Q: What are the starting sequences?

A: The target, a RelE/ParE family toxin of a type II toxin-antitoxin system from Actinomycetota, is: MTQELRVHSDARREFNDAIDYYERESPGLGLLFTDEVDAGFARIRKHPGAAPQVAKDVRKLVLAKFPYNLIYETREDSLRILAVAHQRKRPYYWRGRR

The starting 80-residue minibinder is: DELTLTPSPFYHVRFGSPNSSEAKRFRKGVRKLFPNAKFRDDGTIEFDPKDANKRSKLKNLSREERDALFVLLLSKLLSQ

This is the structural model for those sequences.
Amino acid sequence: MTQELRVHSDARREFNDAIDYYERESPGLGLLFTDEVDAGFARIRKHPGAAPQVAKDVRKLVLAKFPYNLIYETREDSLRILAVAHQRKRPYYWRGRR
Amino acid sequence: DELTLTPSPFYHVRFGSPNSSEAKRFRKGVRKLFPNAKFRDDGTIEFDPKDANKRSKLKNLSREERDALFVLLLSKLLSQ
Repeated sequence: MTQELRVHSDARREFNDAIDYYERESPGLGLLFTDEVDAGFARIRKHPGAAPQVAKDVRKLVLAKFPYNLIYETREDSLRILAVAHQRKRPYYWRGRR
Repeated sequence: DELTLTPSPFYHVRFGSPNSSEAKRFRKGVRKLFPNAKFRDDGTIEFDPKDANKRSKLKNLSREERDALFVLLLSKLLSQ
């Protein structure tokens, strides 16, 4: 059960940058991206250990409808959002956020 | 600057650097999205996710408001 949640500032920036990108592509597409991130967080809440590990204590949840991954780190009673990562980014580019 | 979210009995949000420009912009967005949020002198923001103004369209939200929206989405990860 998660008692503390931490969010890297770069993950917040990436979320906003993605919304800006999709709104430029088509009005309303940023809202759909937000809905998909919301669904991704719900999946993490229900099954925090289901997404594959990509490093010790770090998991990658692939969003269904957008080419983004949610990168999150789990500890005993806490969860940390490291990245809202476009799939074209270099693997593990978020490693320095740990 | 890393943002921390904890429950008890309302959700608390804090930044490592509460007087930073980033933290000030975030509080501006929170004030619009969560009109009942409380802003403590130590920089901690206390809010109830149920109080979020859900009727705002995304394209009308500033980046500061969307940053606060991200925190709202994240609140679903915490125990009630």

Q: Where does the binder sit?

A: Its first strand pairs with the target strand carrying L5 and V7. Its third helix lies across the target's F15 and F41, flanked by the charged R12, D17, D20 and D38. All structures and binding effects here come from computation, not measurement.

Q: The first candidate changes E to R at position 2 and L to E at 69. Binder E2 forms salt bridges with target R6 and R80; helix residue L69 grazes target T34. Is binding predicted to match, exceed or fall short of the start?

A: It falls far short, with no reliable pose. Another arginine beside those two probably brings repulsion, though either change could contribute.

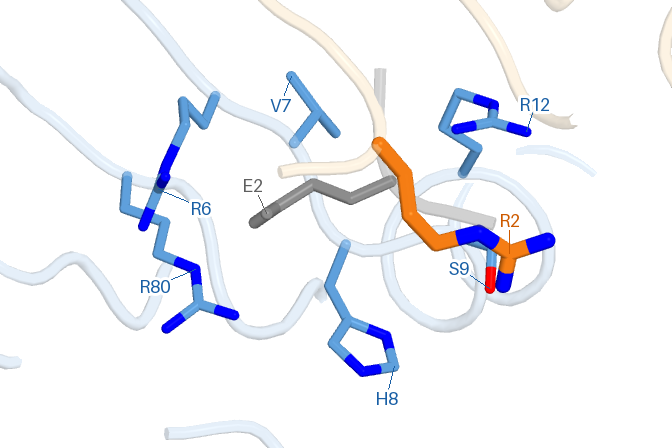
E to R at 2, overlaid on the earlier pose near target R6 and R80, with the old side chain gray, the new orange and target residues blue. Dashes in these pictures mark polar contacts in a single prediction; some don't hold up in repeat predictions, and the text doesn't count them.

Q: Does L to Q at position 77 help or harm predicted binding? This third-helix leucine touches target L5, F41, I44 and R45.

A: It harms. Glutamine hydrogen-bonds to target D38 and touches F41 and A42, but leaves L5, I44 and R45. A polar amide seems ill-suited to that largely greasy patch.

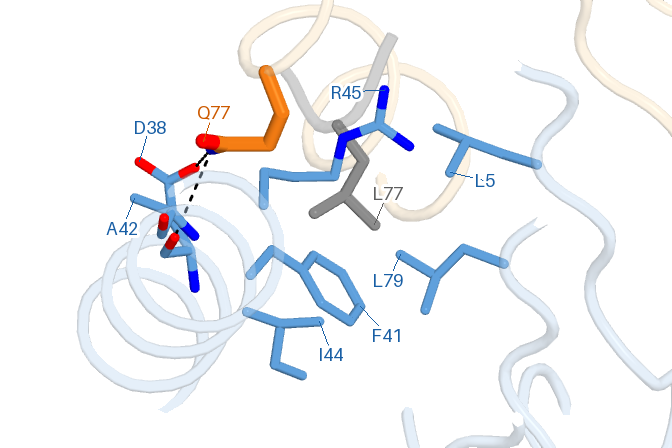
L to Q at 77, with target L5, D38, F41 and I44.

Q: Weaker or stronger in the model: E to Y at position 22 with R to L at 66? E22 pairs with target R12; R66 meets target N16, I19 and D20.

A: Weaker. Tyrosine hydrogen-bonds to target R12, and leucine keeps only I19. Both salt bridges go, as does binder D67's with R12. Lost charge pairing may matter, but neither change is isolated.

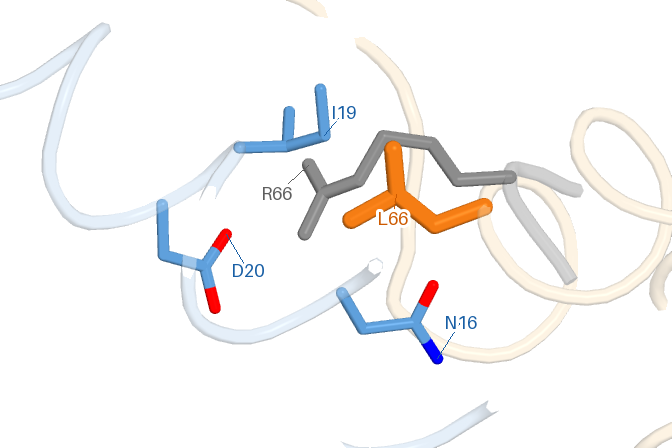
R to L at 66, with target N16, I19 and D20.

Q: Take R to E at position 63, where the third-helix arginine touches target N16 and pairs with D17 and D20. Does predicted binding hold up?

A: It falls far short, and no dependable pose emerges. Glutamate would face two aspartates, likely turning attraction into repulsion.

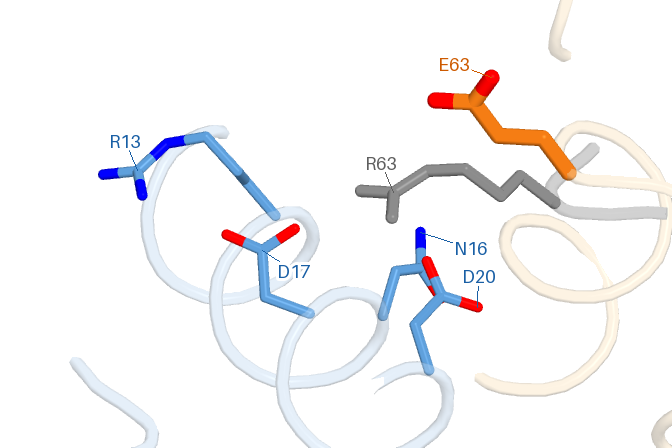
R to E at 63, with target N16, D17 and D20.

Q: Tell me whether L to A at position 74 is predicted to help or harm. This helix leucine contacts target L5, V7, F41 and I81.

A: It helps, and becomes the current lead. Alanine touches only F41, while binder E2, L3 and P7 gain contacts with target H8, V7 and Q3. A smaller side chain may let the neighboring strand settle closer.

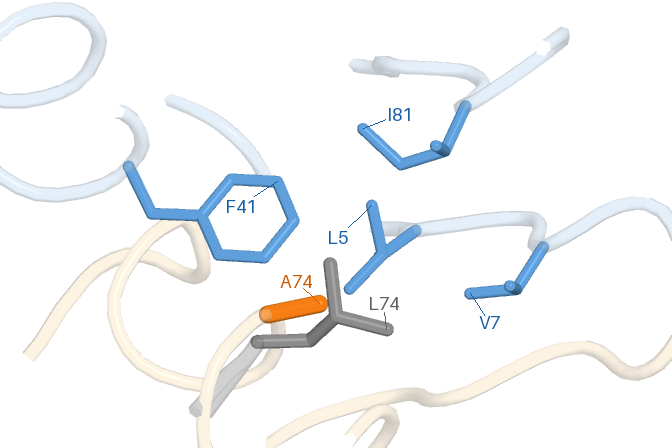
L to A at 74, with target L5, V7, F41 and I81.

Q: Is predicted binding weaker or stronger with F to L at position 70 and Q to E at 80? F70 nestles among target V7, A11, R12, F15, V37, F41, I81 and V84; terminal Q80 brushes target R45.

A: Weaker than the current lead. Leucine reaches only R12, F15 and F41, and glutamate makes no lasting contact. An underfilled pocket is plausible, though the changes come together.

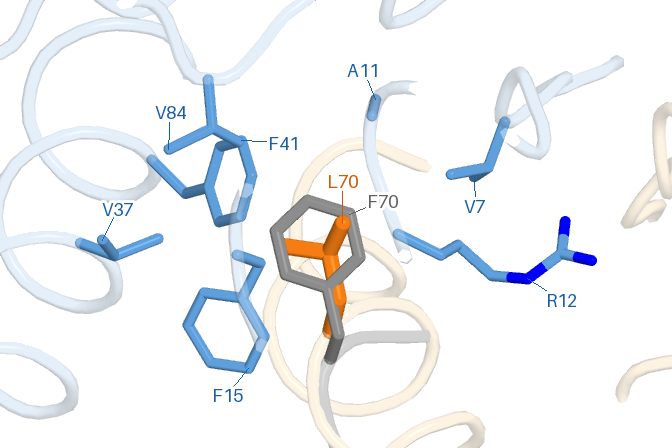
F to L at 70, with target F15, V37, F41 and V84.

Q: Next come R to N at position 66 and A to S at 74. R66 engages target N16, I19 and D20; A74 touches target F41. How does predicted binding compare?

A: It exceeds the current lead, so both changes carry forward. Asparagine keeps a hydrogen bond to N16, and serine stays against F41. The contacts don't explain the gain, but the salt bridge from 66 appears dispensable.

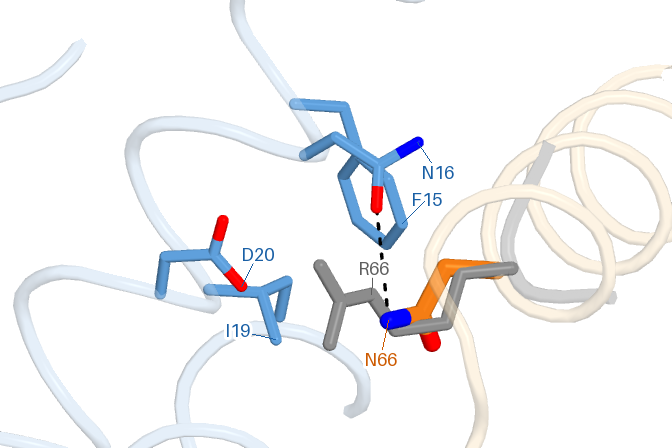
R to N at 66, with target N16, I19 and D20.

Q: Do L to M at position 3 and L to T at 5 help or harm in the model? These strand leucines pair through their backbones with target V7 and L5, respectively.

A: They harm greatly. Methionine has no stable contact, and threonine only skims target Q3 and E4. Both backbone pairings vanish, suggesting that the strand needs at least one of these leucines to stay aligned.

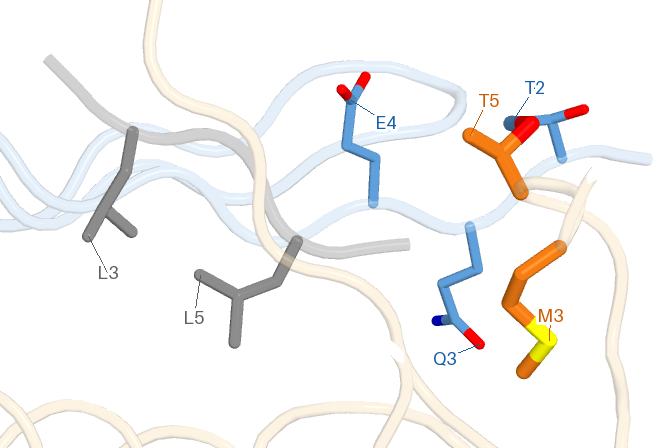
L to M at 3 and L to T at 5 near target T2, Q3 and E4, with the old binder overlaid on the new pose.

Q: Weaker or stronger, as computed: L to F at position 77? The leucine now rests against target F41, I44, R45 and I81.

A: Far weaker, without a trustworthy pose. The ring is hydrophobic but probably too bulky; alongside the glutamine result, this suggests both shape and chemistry count.

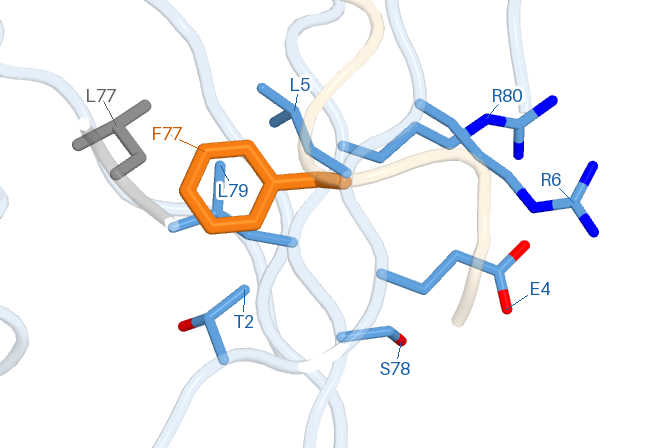
L to F at 77, overlaid on the earlier pose near target L5 and L79.

Q: Consider D to L at position 1 and K to I at 59, both in loops. D1's backbone hydrogen-bonds to target S9 and R12; K59 touches target L31. Is predicted binding retained?

A: It falls far short, with no convincing placement. Two charged residues become greasy, which may suit these loops poorly, but the old contacts don't reveal a cause.

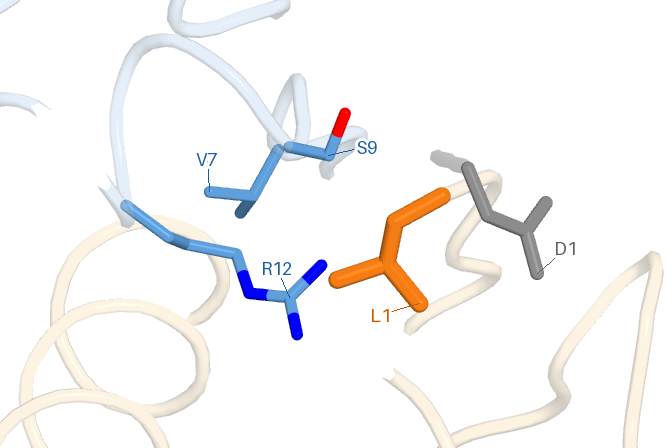
D to L at 1, overlaid on the earlier pose near target S9 and R12.

Q: Are T to Q at position 4 and Q to W at 80 expected to help or harm? Strand residue T4 touches target E4; Q80 grazes target M1, T2 and R45.

A: They harm badly, leaving the pose uncertain. Threonine favors strands and tryptophan needs room, so either change could be responsible.

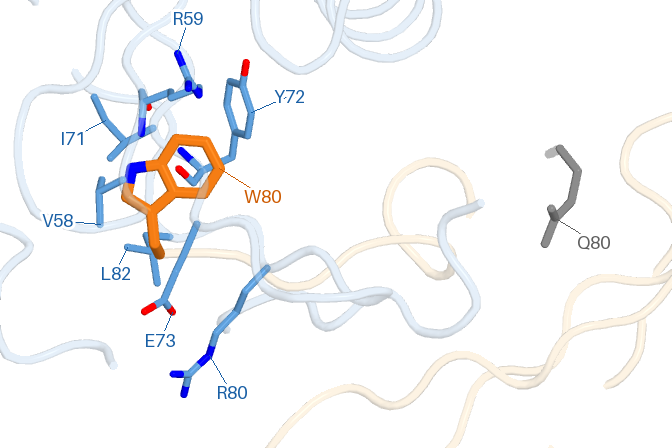
Q to W at 80, overlaid on the earlier pose near target R59, I71 and E73.

Q: Is the binder modelled as weaker or stronger with L to M at position 3 and S to F at 74? L3 contacts target V7 and R12; S74 touches target F41.

A: Far weaker. Methionine keeps the backbone pairing but loses its side-chain contact with V7. Phenylalanine reaches target L5, V7, F41 and I81, as leucine did. Crowding at 74 would fit the earlier results, though methionine may share the blame.

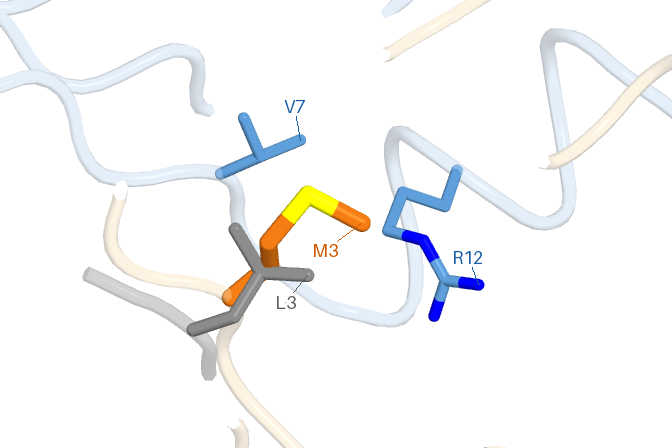
L to M at 3, with target V7 and R12.

Q: Now S to K at position 56, in the second helix, and K to H at 57, in the following loop. Neither old residue steadily touches the target. Where does predicted binding stand?

A: It exceeds the current lead, and this candidate takes over. Lysine forms a salt bridge with target D38, while histidine brushes target L31 and D35. The new charge pair is a likely contributor, though not tested alone.

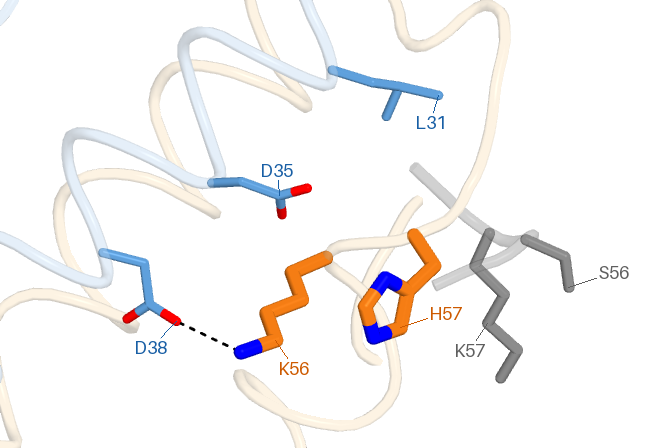
S to K at 56 and K to H at 57 near target L31, D35 and D38, with the old binder overlaid on the new pose.

Q: Help or harm, by prediction: F to Y at position 26 with L to M at 58? First-helix F26 just reaches target R12, and loop residue L58 skims target L31.

A: Severe harm, with no credible pose. Such light contacts don't explain it; the binder's own packing might be disturbed.

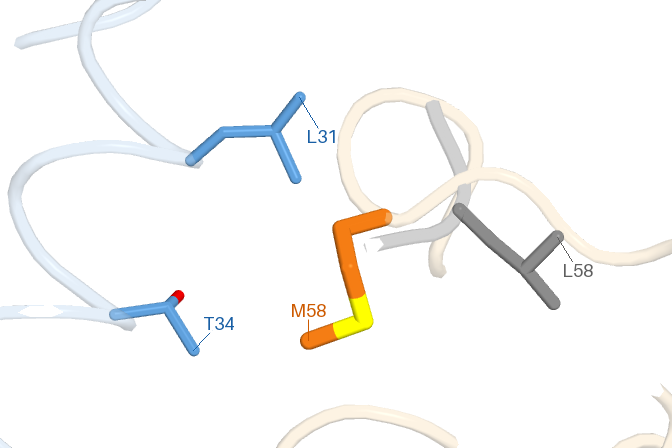
L to M at 58, overlaid on the earlier pose near target L31 and T34.

Q: With S to A at position 74 alone, where serine touches target F41, is predicted binding weaker or stronger?

A: Weaker. Alanine still touches F41, but binder D67 loses a hydrogen bond to target N16 and L77 leaves target L5, while other hydrogen bonds appear. Serine is favored here, for reasons the contacts leave unclear.

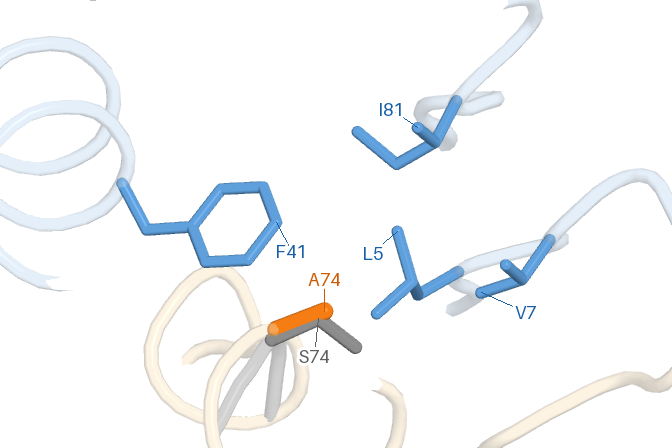
S to A at 74, with target L5, V7, F41 and I81.

Q: Combine S to A at position 74 with V to A at 71. S74 meets target F41, and its helix neighbor V71 meets target R12. Does computed binding keep pace with the current lead?

A: It falls far short. A74 keeps F41, but A71 loses R12. The drop is larger than with the change at 74 alone, so valine probably supplies useful packing.

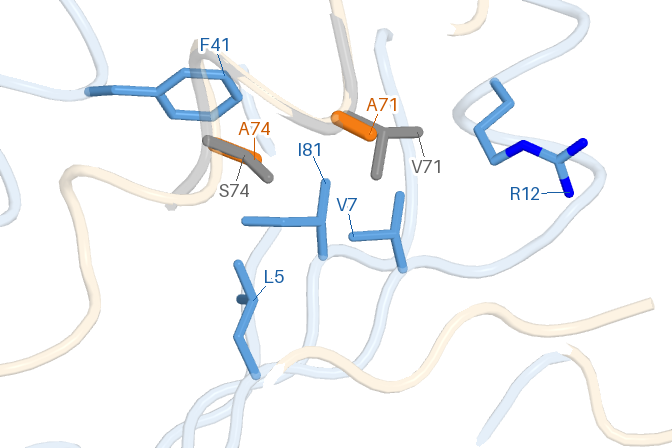
V to A at 71 and S to A at 74, with target R12 and F41.

Q: Does K to D at position 76 help or harm predicted binding? This helix lysine pairs with target D38, touches F41 and A42, and hydrogen-bonds to R45 through its backbone.

A: It harms. The backbone bond survives, but aspartate sits close to target D38, probably repelling it. Binder S79 also loses its hold on target M1 and T2.

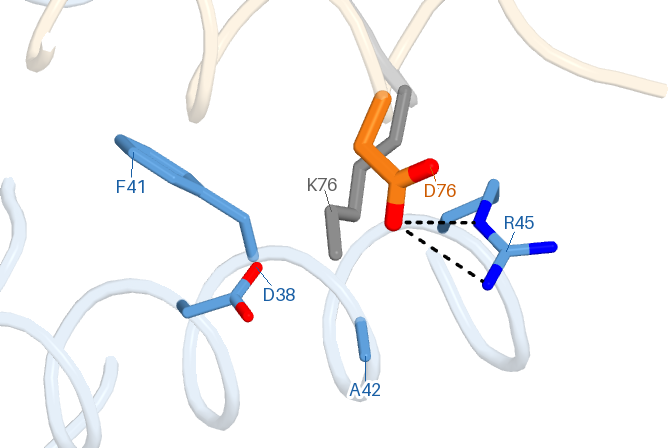
K to D at 76, with target D38, F41, A42 and R45.

Q: Weaker or stronger in the model: F to Y at position 26 with L to I at 77? F26 grazes target R12; L77 contacts target L5, F41, I44, R45 and I81.

A: Far weaker, with no reliable pose. Isoleucine's branching may fit poorly, but the other candidate with tyrosine at 26 also lacks a pose, so the cause stays open.

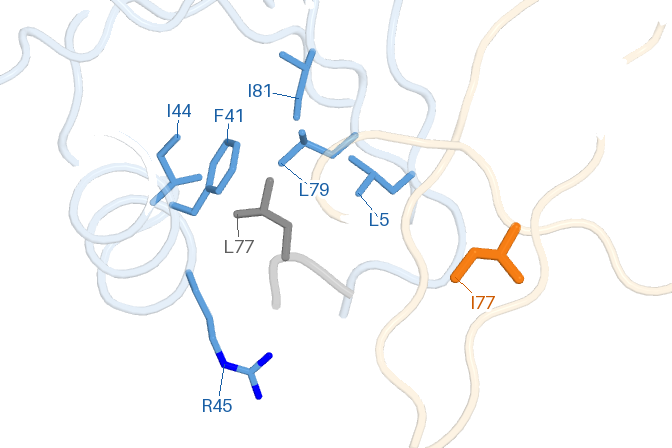
L to I at 77, overlaid on the earlier pose near target L5, F41 and I44.

Q: Which design comes out best overall?

A: The one with S to K at 56, K to H at 57, R to N at 66 and L to S at 74. It is predicted to bind far better than the start, with a confidently modelled interface: DELTLTPSPFYHVRFGSPNSSEAKRFRKGVRKLFPNAKFRDDGTIEFDPKDANKRKHLKNLSREENDALFVLLSSKLLSQ

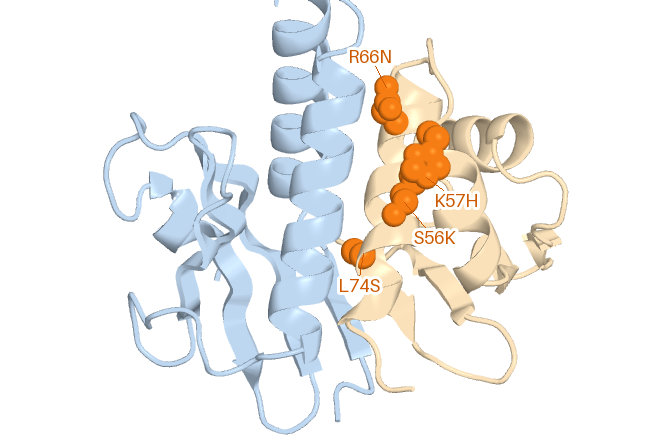
The final complex, with the target pale blue, the binder pale orange and side chains differing from the start as orange spheres.

Q: What does this target want from a binder?

A: The predictions favor a strand paired with target L5 and V7, keeping the binder's leucines at 3 and 5. Along the helix, they favor phenylalanine at 70, valine at 71, a small residue at 74, preferably serine, and leucine at 77.

Around that core, they favor complementary charges: binder R63 facing target D17 and D20, binder K56 and K76 facing target D38, binder E2 facing target R6 and R80, and binder E22 and D67 facing target R12. Support is clearest for 63 and 76, each changed alone.

They disfavor acids at those two positions, bulk at 74, and polar or oversized replacements at 77. A side chain that touches more of this target does not necessarily improve predicted binding.